The target was the arginine repressor.

Target sequence: MSAVSEAAVSRERRRARLRELVAQYAVSSQAELVDLLTDSGHAATQATVSRDLDDLAITKSRGADGRITYALPEMPALAQALRQYVVAIESSGNLAVIRTPPGTAAAVAIAIDGGDVPGVLATLQGDDTVLVVAREPATGRDVADRLEATKTGQAPASDRP

Starting minibinder: MITIAEFLERASRRYGVRAPLDGPLDEPARNRLPEGSPEFRRLAEAIEAAVRLGFPDIRLRYRPPQ

Predicted complex (target, then binder):
């Protein structure tokens, strides 16, 4: 028995509205979110909203006016493409070698081109592989490390302080 | 000095592969490379790697110096 419950549908509708509210309004408290959801016709408690915020990765951040309000997570297009499609990143001489699922190399190559990655001279794309050519003085390893750091959100694989 | 378009045409003849000029969204055809430059050598090496890996076409996106 694997029918989708009415509670699951209701939860998804509530979460969709929560995302809209956070995107459209400067909201600074969970109590305000409960009120806004209730006014929109969704059953909501502070516990429900707290769980929704955690599950949706919605956190407080400083807005344009200096106030701390809830905001949707942002991810640069390059990081998103790397996380979604890249199977492995290796290096060989002057090349970073990126493995992807079949048919997705183009999406990765386009994202790299648009992401202004330092030290990239060119990309060549196949079906399941992207070759990223490093421009002097960068090496293939330098470029691969930069791409890996972008994918994971960490500093490049360097032992520097 | 050769253009990226001329470079790709020479690579296509040398390796027997298709290297279309309009594969990337950018217009690399107008950019020029000194023959023997580090950029020229690295691009040539990359083409050879793509041929060894069996790329059906050499679809290259060139990024000019900033």
């Amino acid at each position: 028995m694997s029918a989708v419950s009415e509670a699951a549908v209701s939860r998804e509708r509530r979460r969709a509205r929560l995302r809209e509210l956070v995107a459209q309004y400067a909201v600074s408290s969970q109590a305000e979110l409960v009120d806004l959801l209730t006014d929109s016709g969704h059953a909501a408690t502070q516990a429900t909203v707290s769980r929704d915020l955690d599950d949706l990765a919605i956190t407080k951040s400083r807005g344009a006016d200096g106030r701390i309000t809830y905001a949707l997570p942002e991810m640069p297009a390059l990081a998103q493409a790397l996380r979604q499609y890249v199977v492995a990143i290796e290096s060989s001489g002057n090349l970073a070698v990126i493995r992807t699922p079949p048919g997705t190399a183009a999406a990765v190559a386009i994202a790299i081109d648009g992401g202004d990655v330092p030290g990239v001279l060119a990309t060549l794309q196949g079906d399941d592989t992207v070759l990223v050519v490093a421009r002097e003085p960068a090496t293939g390893r330098d470029v691969a490390d930069r791409l890996e750091a972008t994918k994971t959100g960490q500093a490049p694989a360097s032992d520097r302080p | 000095m050769i253009t990226i378009a001329e470079f790709l045409e020479r690579a296509s003849r040398r390796y027997g592969v298709r290297a279309p000029l309009d594969g990337p969204l950018d217009e690399p055809a107008r950019n020029r490379l000194p023959e023997g430059s580090p950029e020229f050598r690295r691009l040539a090496e990359a083409i050879e790697a793509a041929v060894r890996l069996g790329f059906p076409d050499i679809r290259l996106r060139y990024r000019p110096p900033q």

All structures and changes in binding were predicted computationally, and none was confirmed by measurement.

Following F to Y at position 55, the complex showed impaired predicted binding. In a binder loop, F55 had rested against target L124, Q125, G126, T129 and L131. The tyrosine hydrogen-bonded to target D128 and T129 but left both leucines, suggesting that the polar bonds did not repay the lost hydrophobic contact.

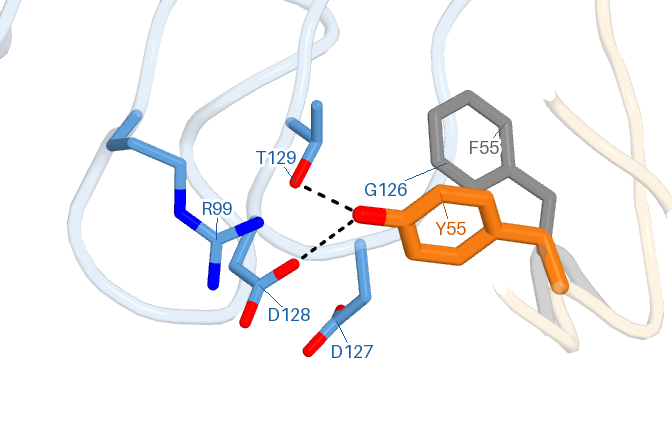
F to Y at position 55 near target G126, D128 and T129, with the old binder laid onto the new pose (old side chain gray, new orange, target residues blue). Here and below, any dashes link polar atoms that lie close in one sampled model; only those that persist from model to model count as bonds in the text.

Predicted binding after A to P at position 50 was greatly reduced. A50, in the binder's second helix, had only grazed target L124 and L131, and the mutant could not be placed reliably on the target. Proline lacks a backbone NH and probably disrupted the helix.

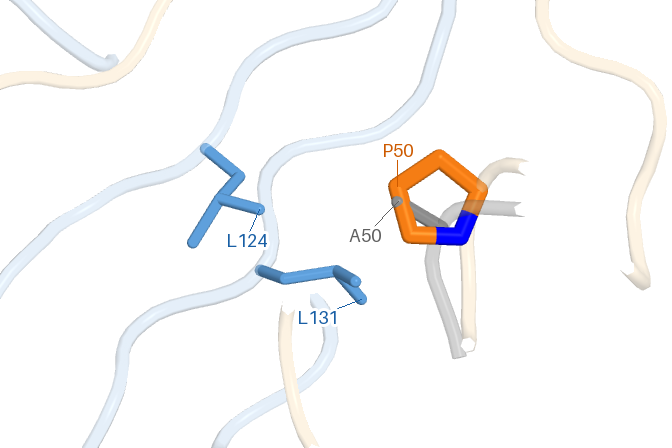
A to P at position 50, laid onto the earlier pose beside target L124 and L131.

The binder was changed by I to K at position 58, and a large predicted impairment followed. The loop isoleucine had leaned on target L124, which lysine hardly reached. Binder A46 and F55 also lost that leucine, so a charge seemed to unsettle the hydrophobic cluster around it.

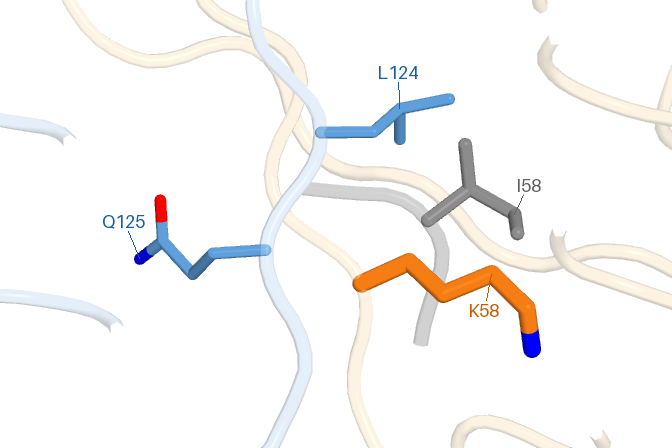
I to K at position 58, with target L124 and Q125.

With L to Y at position 60, the binder was expected to bind far more loosely. Both side chains reached from the binder's strand to target A122 and L124, although binder F55 lost L124 in the mutant. The contacts hardly explained so large a drop; the rigid ring may have fitted poorly.

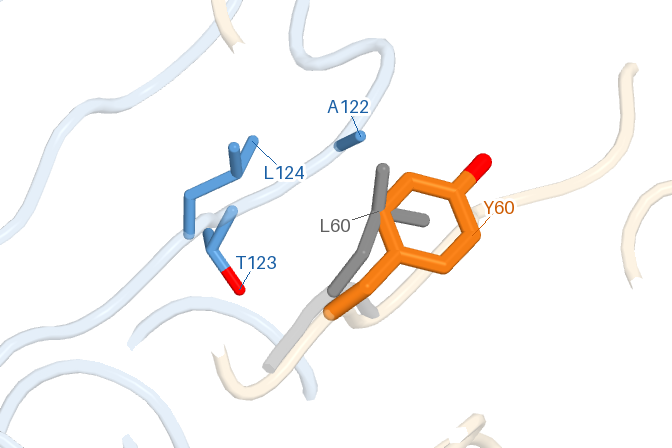
L to Y at position 60, with target A122, T123 and L124.

The mutant bearing R to Y at position 59 and P to D at position 65 was predicted to engage the target less tightly than the working design, still the starting sequence. Y59 kept the backbone hydrogen bond with target Q125, whereas D65 largely gave up the proline's contact with target R135. Binder L60 also lost target A122. Neither substitution could be blamed alone.

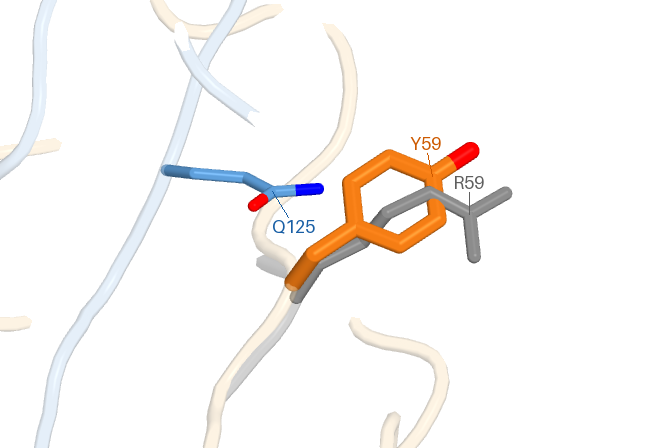
R to Y at position 59, with target Q125.

R to I at position 42 diminished computed affinity. From the second helix, R42 had hydrogen-bonded to target N94 and the backbone of A134 and A138. Isoleucine touched target N94, L121 and E136 but could form none of those bonds, the likely cost. Binder E45 also lost its bond to target N94.

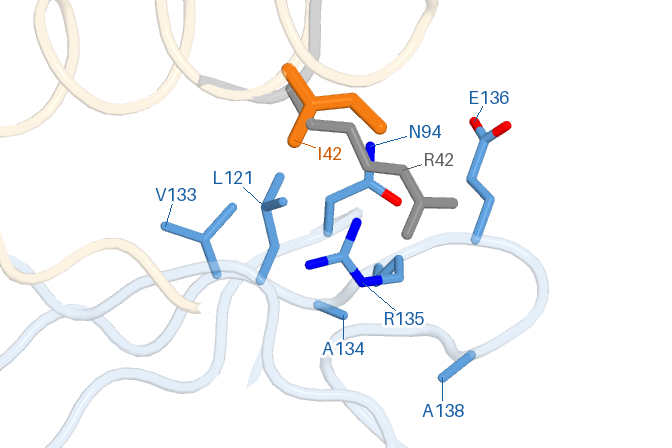
R to I at position 42, with target N94, L121, A134, E136 and A138.

Following I to K at position 47, R to Y at position 59, R to W at position 61 and R to E at position 63, predicted binding was severely impaired. No dependable pose emerged, leaving the cause uncertain. Binder I47 had touched target L124 and binder R63 had paired with target D113 and D116, so a charge beside the leucine and an acid beside the aspartates were both plausible liabilities.

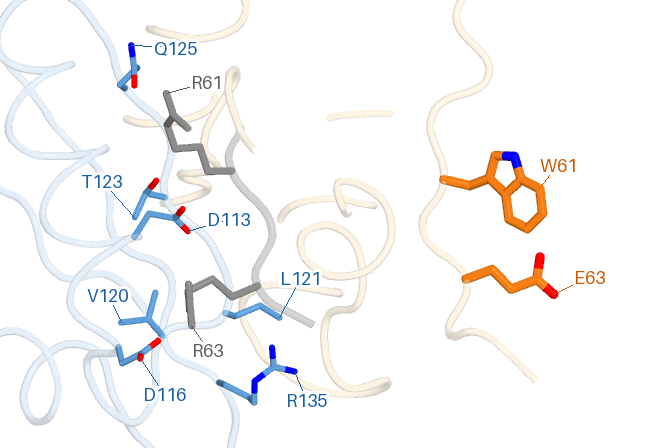
R to E at position 63 and R to W at position 61, laid onto the earlier pose near target D113, D116 and T123.

Predicted binding after R to P at position 59 and L to M at position 60 was improved, and this mutant became the working design. P59 kept the backbone bond with target Q125, M60 still met target A122 and L124, and binder R61 gained a salt bridge to target D113, though binder F55 lost L124. Proline may have steadied the entry to the strand, or flexible methionine may have fitted better; their effects were not separated.

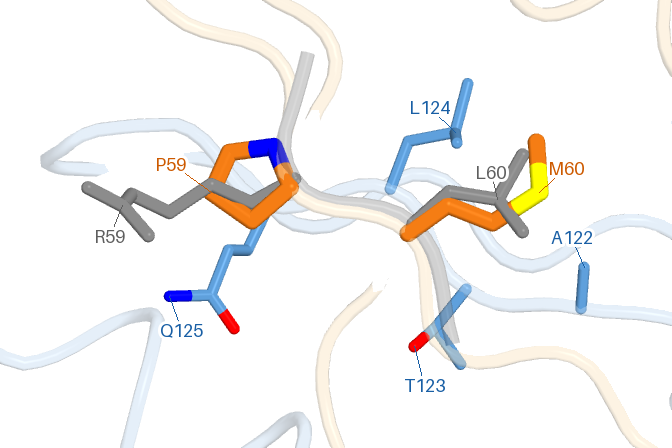
R to P at position 59 and L to M at position 60, with target A122 through Q125.

The binder was changed by R to L at position 61, and the predicted result was impairment. Leucine retained the strand's backbone bond to target T123 and lay against A109, I110 and D113 of the target's helix. The salt bridge to D113 was gone, and the added hydrophobic contact apparently did not compensate.

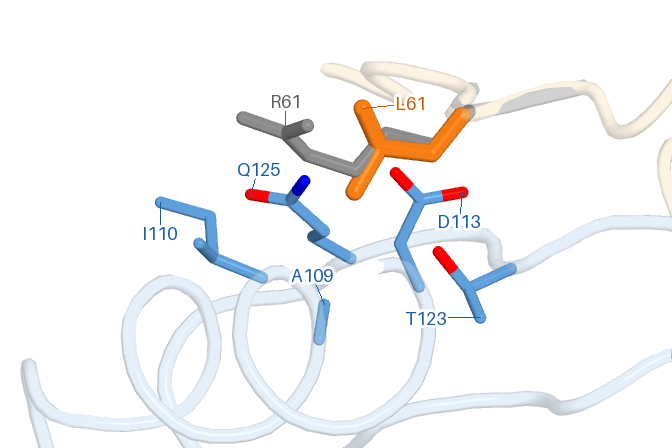
R to L at position 61, with target A109, I110, D113 and T123.

Once F to W at position 55 was introduced, the binder was expected to bind more tightly, and the substitution was kept. Tryptophan preserved the contacts with target Q125, G126, T129 and L131 and regained L124. Its larger ring probably covered this partly hydrophobic patch more fully.

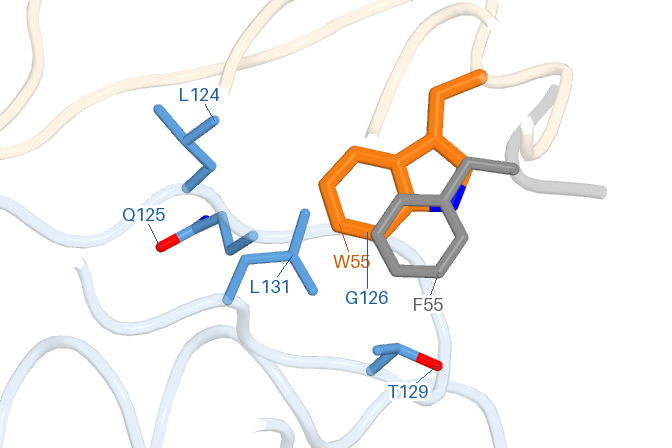
F to W at position 55, with target L124, Q125, G126, T129 and L131.

The mutant bearing D to E at position 22, A to G at position 29, F to L at position 40 and P to T at position 56 was predicted to engage the target more tightly than the working design, and replaced it. None of the new residues touched the target consistently. Binder P65 picked up contact with target R135, while binder R61 lost its salt bridge to D113. These contacts did not explain the gain or single out a substitution.

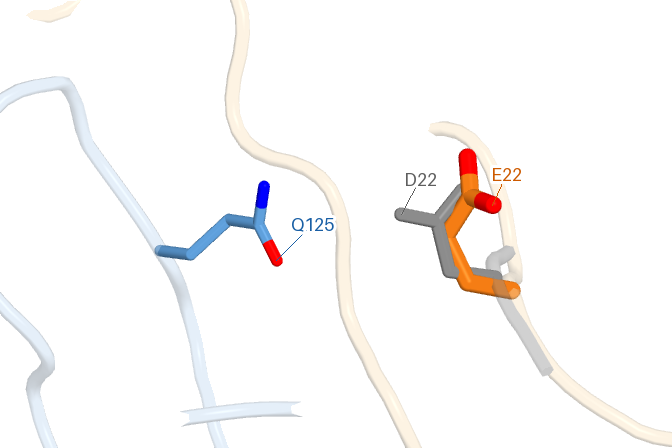
D to E at position 22, with target Q125.

A to L at position 46 with A to G at position 50 diminished modelled affinity. In the second helix, A46 had met only target L124, whereas leucine also reached A122, T123, L131 and V133. Binder P59, however, lost its backbone bond with target Q125. The leucine may have crowded the interface, and glycine may have loosened the helix.

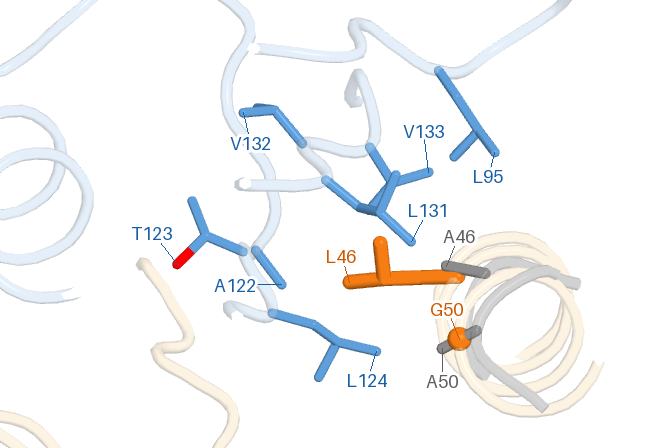
A to L at position 46 and A to G at position 50, with target A122, L124, L131 and V133.

Following E to Q at position 45, I to M at position 58, R to I at position 61 and R to K at position 63, predicted binding was about unchanged, and the working design stayed. Q45 still bonded to target N94, M58 covered target L124, I61 added target A109, and K63 kept the salt bridges to target D113 and D116. The essential chemistry seemed preserved, although opposing effects could have cancelled.

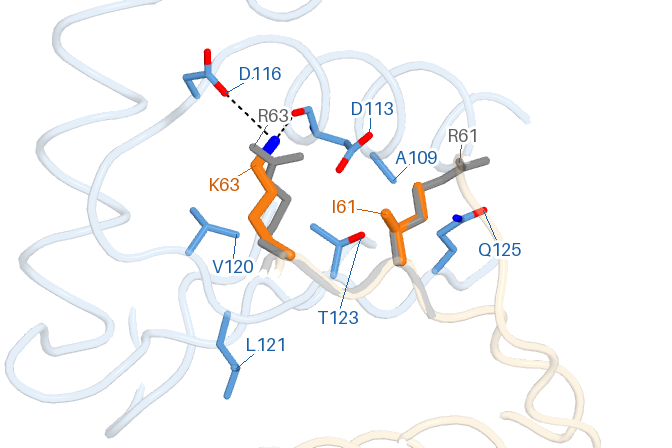
R to K at position 63 and R to I at position 61, with target A109, D113 and D116.

Predicted binding after A to Q at position 50, W to Y at position 55, R to H at position 63 and P to L at position 64 was sharply reduced. Q50 pressed against target L124 and L131, while Y55 left them and bonded to target D128. H63 lacked the salt bridges to target D113 and D116, and L64 stayed peripheral. The losses at positions 55 and 63 were likely contributors, but neither was isolated here.

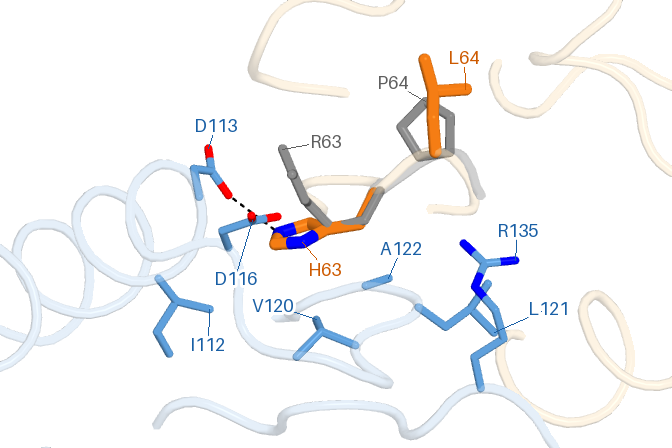
R to H at position 63 and P to L at position 64, with target D113, D116, V120 and R135.

The binder was changed by M to Q at position 1, A to G at position 19, W to F at position 55 and D to F at position 57, and a large predicted impairment followed. F55 held target G126 and T129 but lost L124, Q125 and L131; the other substituted loop residues made little or no contact. This agreed with the earlier preference for tryptophan, without pinning the whole drop on it.

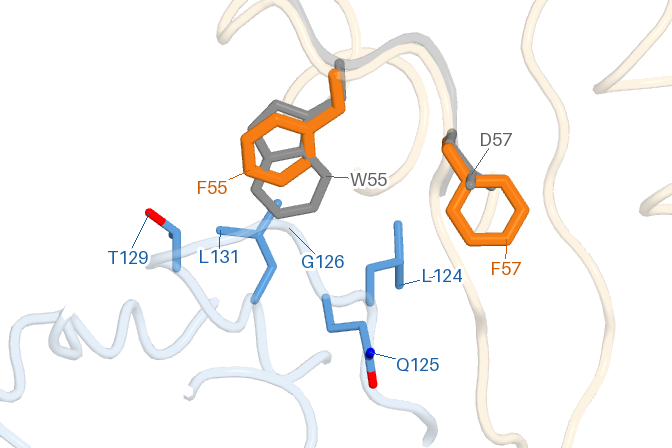
W to F at position 55 and D to F at position 57, with target L124, Q125, G126, T129 and L131.

With A to I at position 50, the binder was expected to bind much more loosely. Like alanine, isoleucine only brushed target L124 and L131, but binder A46 and W55 both lost L124, and W55 lost target Q125. The branched side chain probably displaced its neighbours.

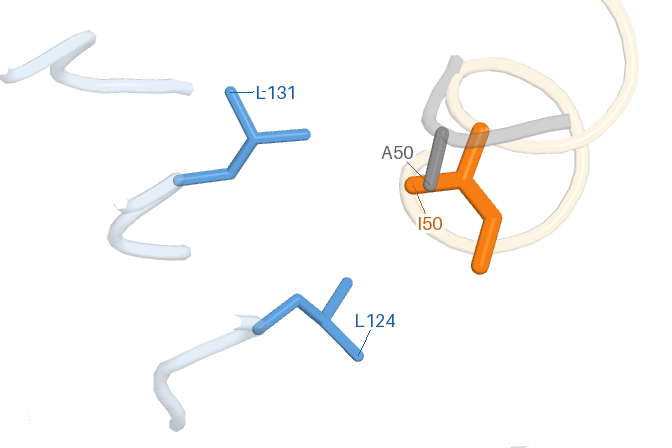
A to I at position 50, with target L124 and L131.

The mutant bearing R to E at position 61 was predicted to engage the target less tightly than the working design. The backbone bond to target T123 survived, but glutamate sat close to target D113, and binder R63 lost its salt bridges to D113 and D116. Repulsion between the acids was the likely cause.

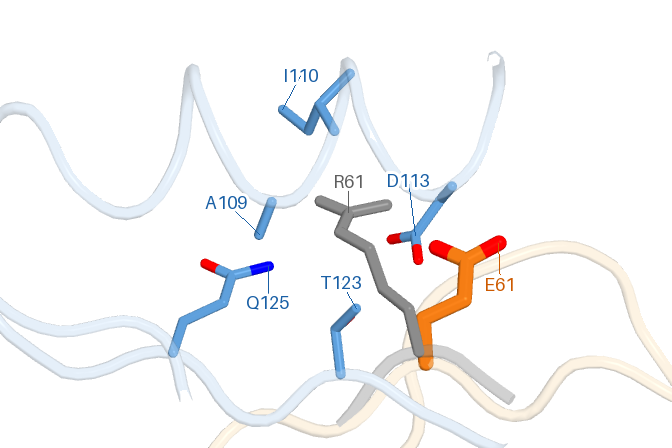
R to E at position 61, with target I110, D113 and T123.

A to L at position 46, this time alone, diminished computed affinity. Beyond alanine's contact with target L124, leucine reached L95, A122, T123, L131 and V133. No lost contact explained the result, but the helix may have needed a small residue here to sit close to the target's strands.

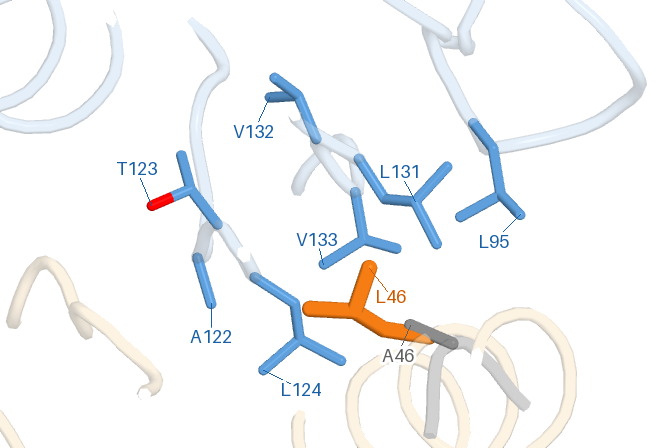
A to L at position 46, with target L95, A122, L124, L131 and V133.

The best design overall carried E22, G29, L40, W55, T56, P59 and M60. It was predicted to bind far better than the starting minibinder, with a confidently modelled interface.

Final sequence: MITIAEFLERASRRYGVRAPLEGPLDEPGRNRLPEGSPELRRLAEAIEAAVRLGWTDIPMRYRPPQ

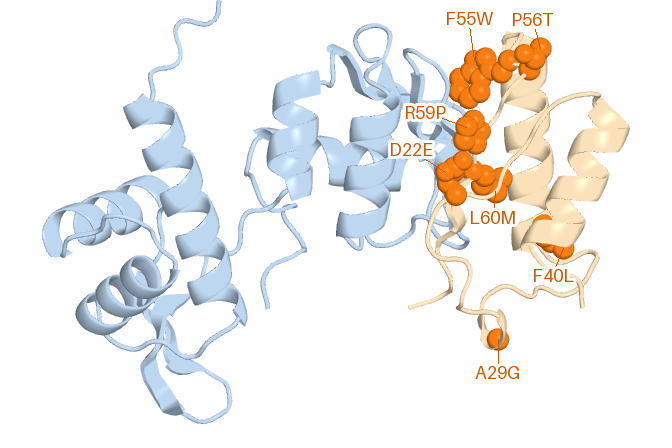
The final complex, with the target pale blue, the binder pale orange and side chains that differ from the start as orange spheres.

The predictions favored hydrophobic cover over target L124 and L131: tryptophan at binder position 55, a nonpolar residue at 58, and small alanines at 46 and 50. They also favored backbone pairing of binder positions 59, 61 and 63 with target Q125, T123 and L121, with proline at 59 and methionine at 60 preferred as a pair. Target D113 and D116 suited a positive side chain at binder position 63, and arginine outperformed leucine and glutamate at 61, though isoleucine was tolerated in combination. Binder position 42 did better with arginine's hydrogen bonds to target N94 and the backbone of A134 and A138. The changes to avoid in the binder were extra bulk at 46 or 50, proline at 50, tyrosine at 55 or 60, lysine at 58, and acids facing target D113 and D116.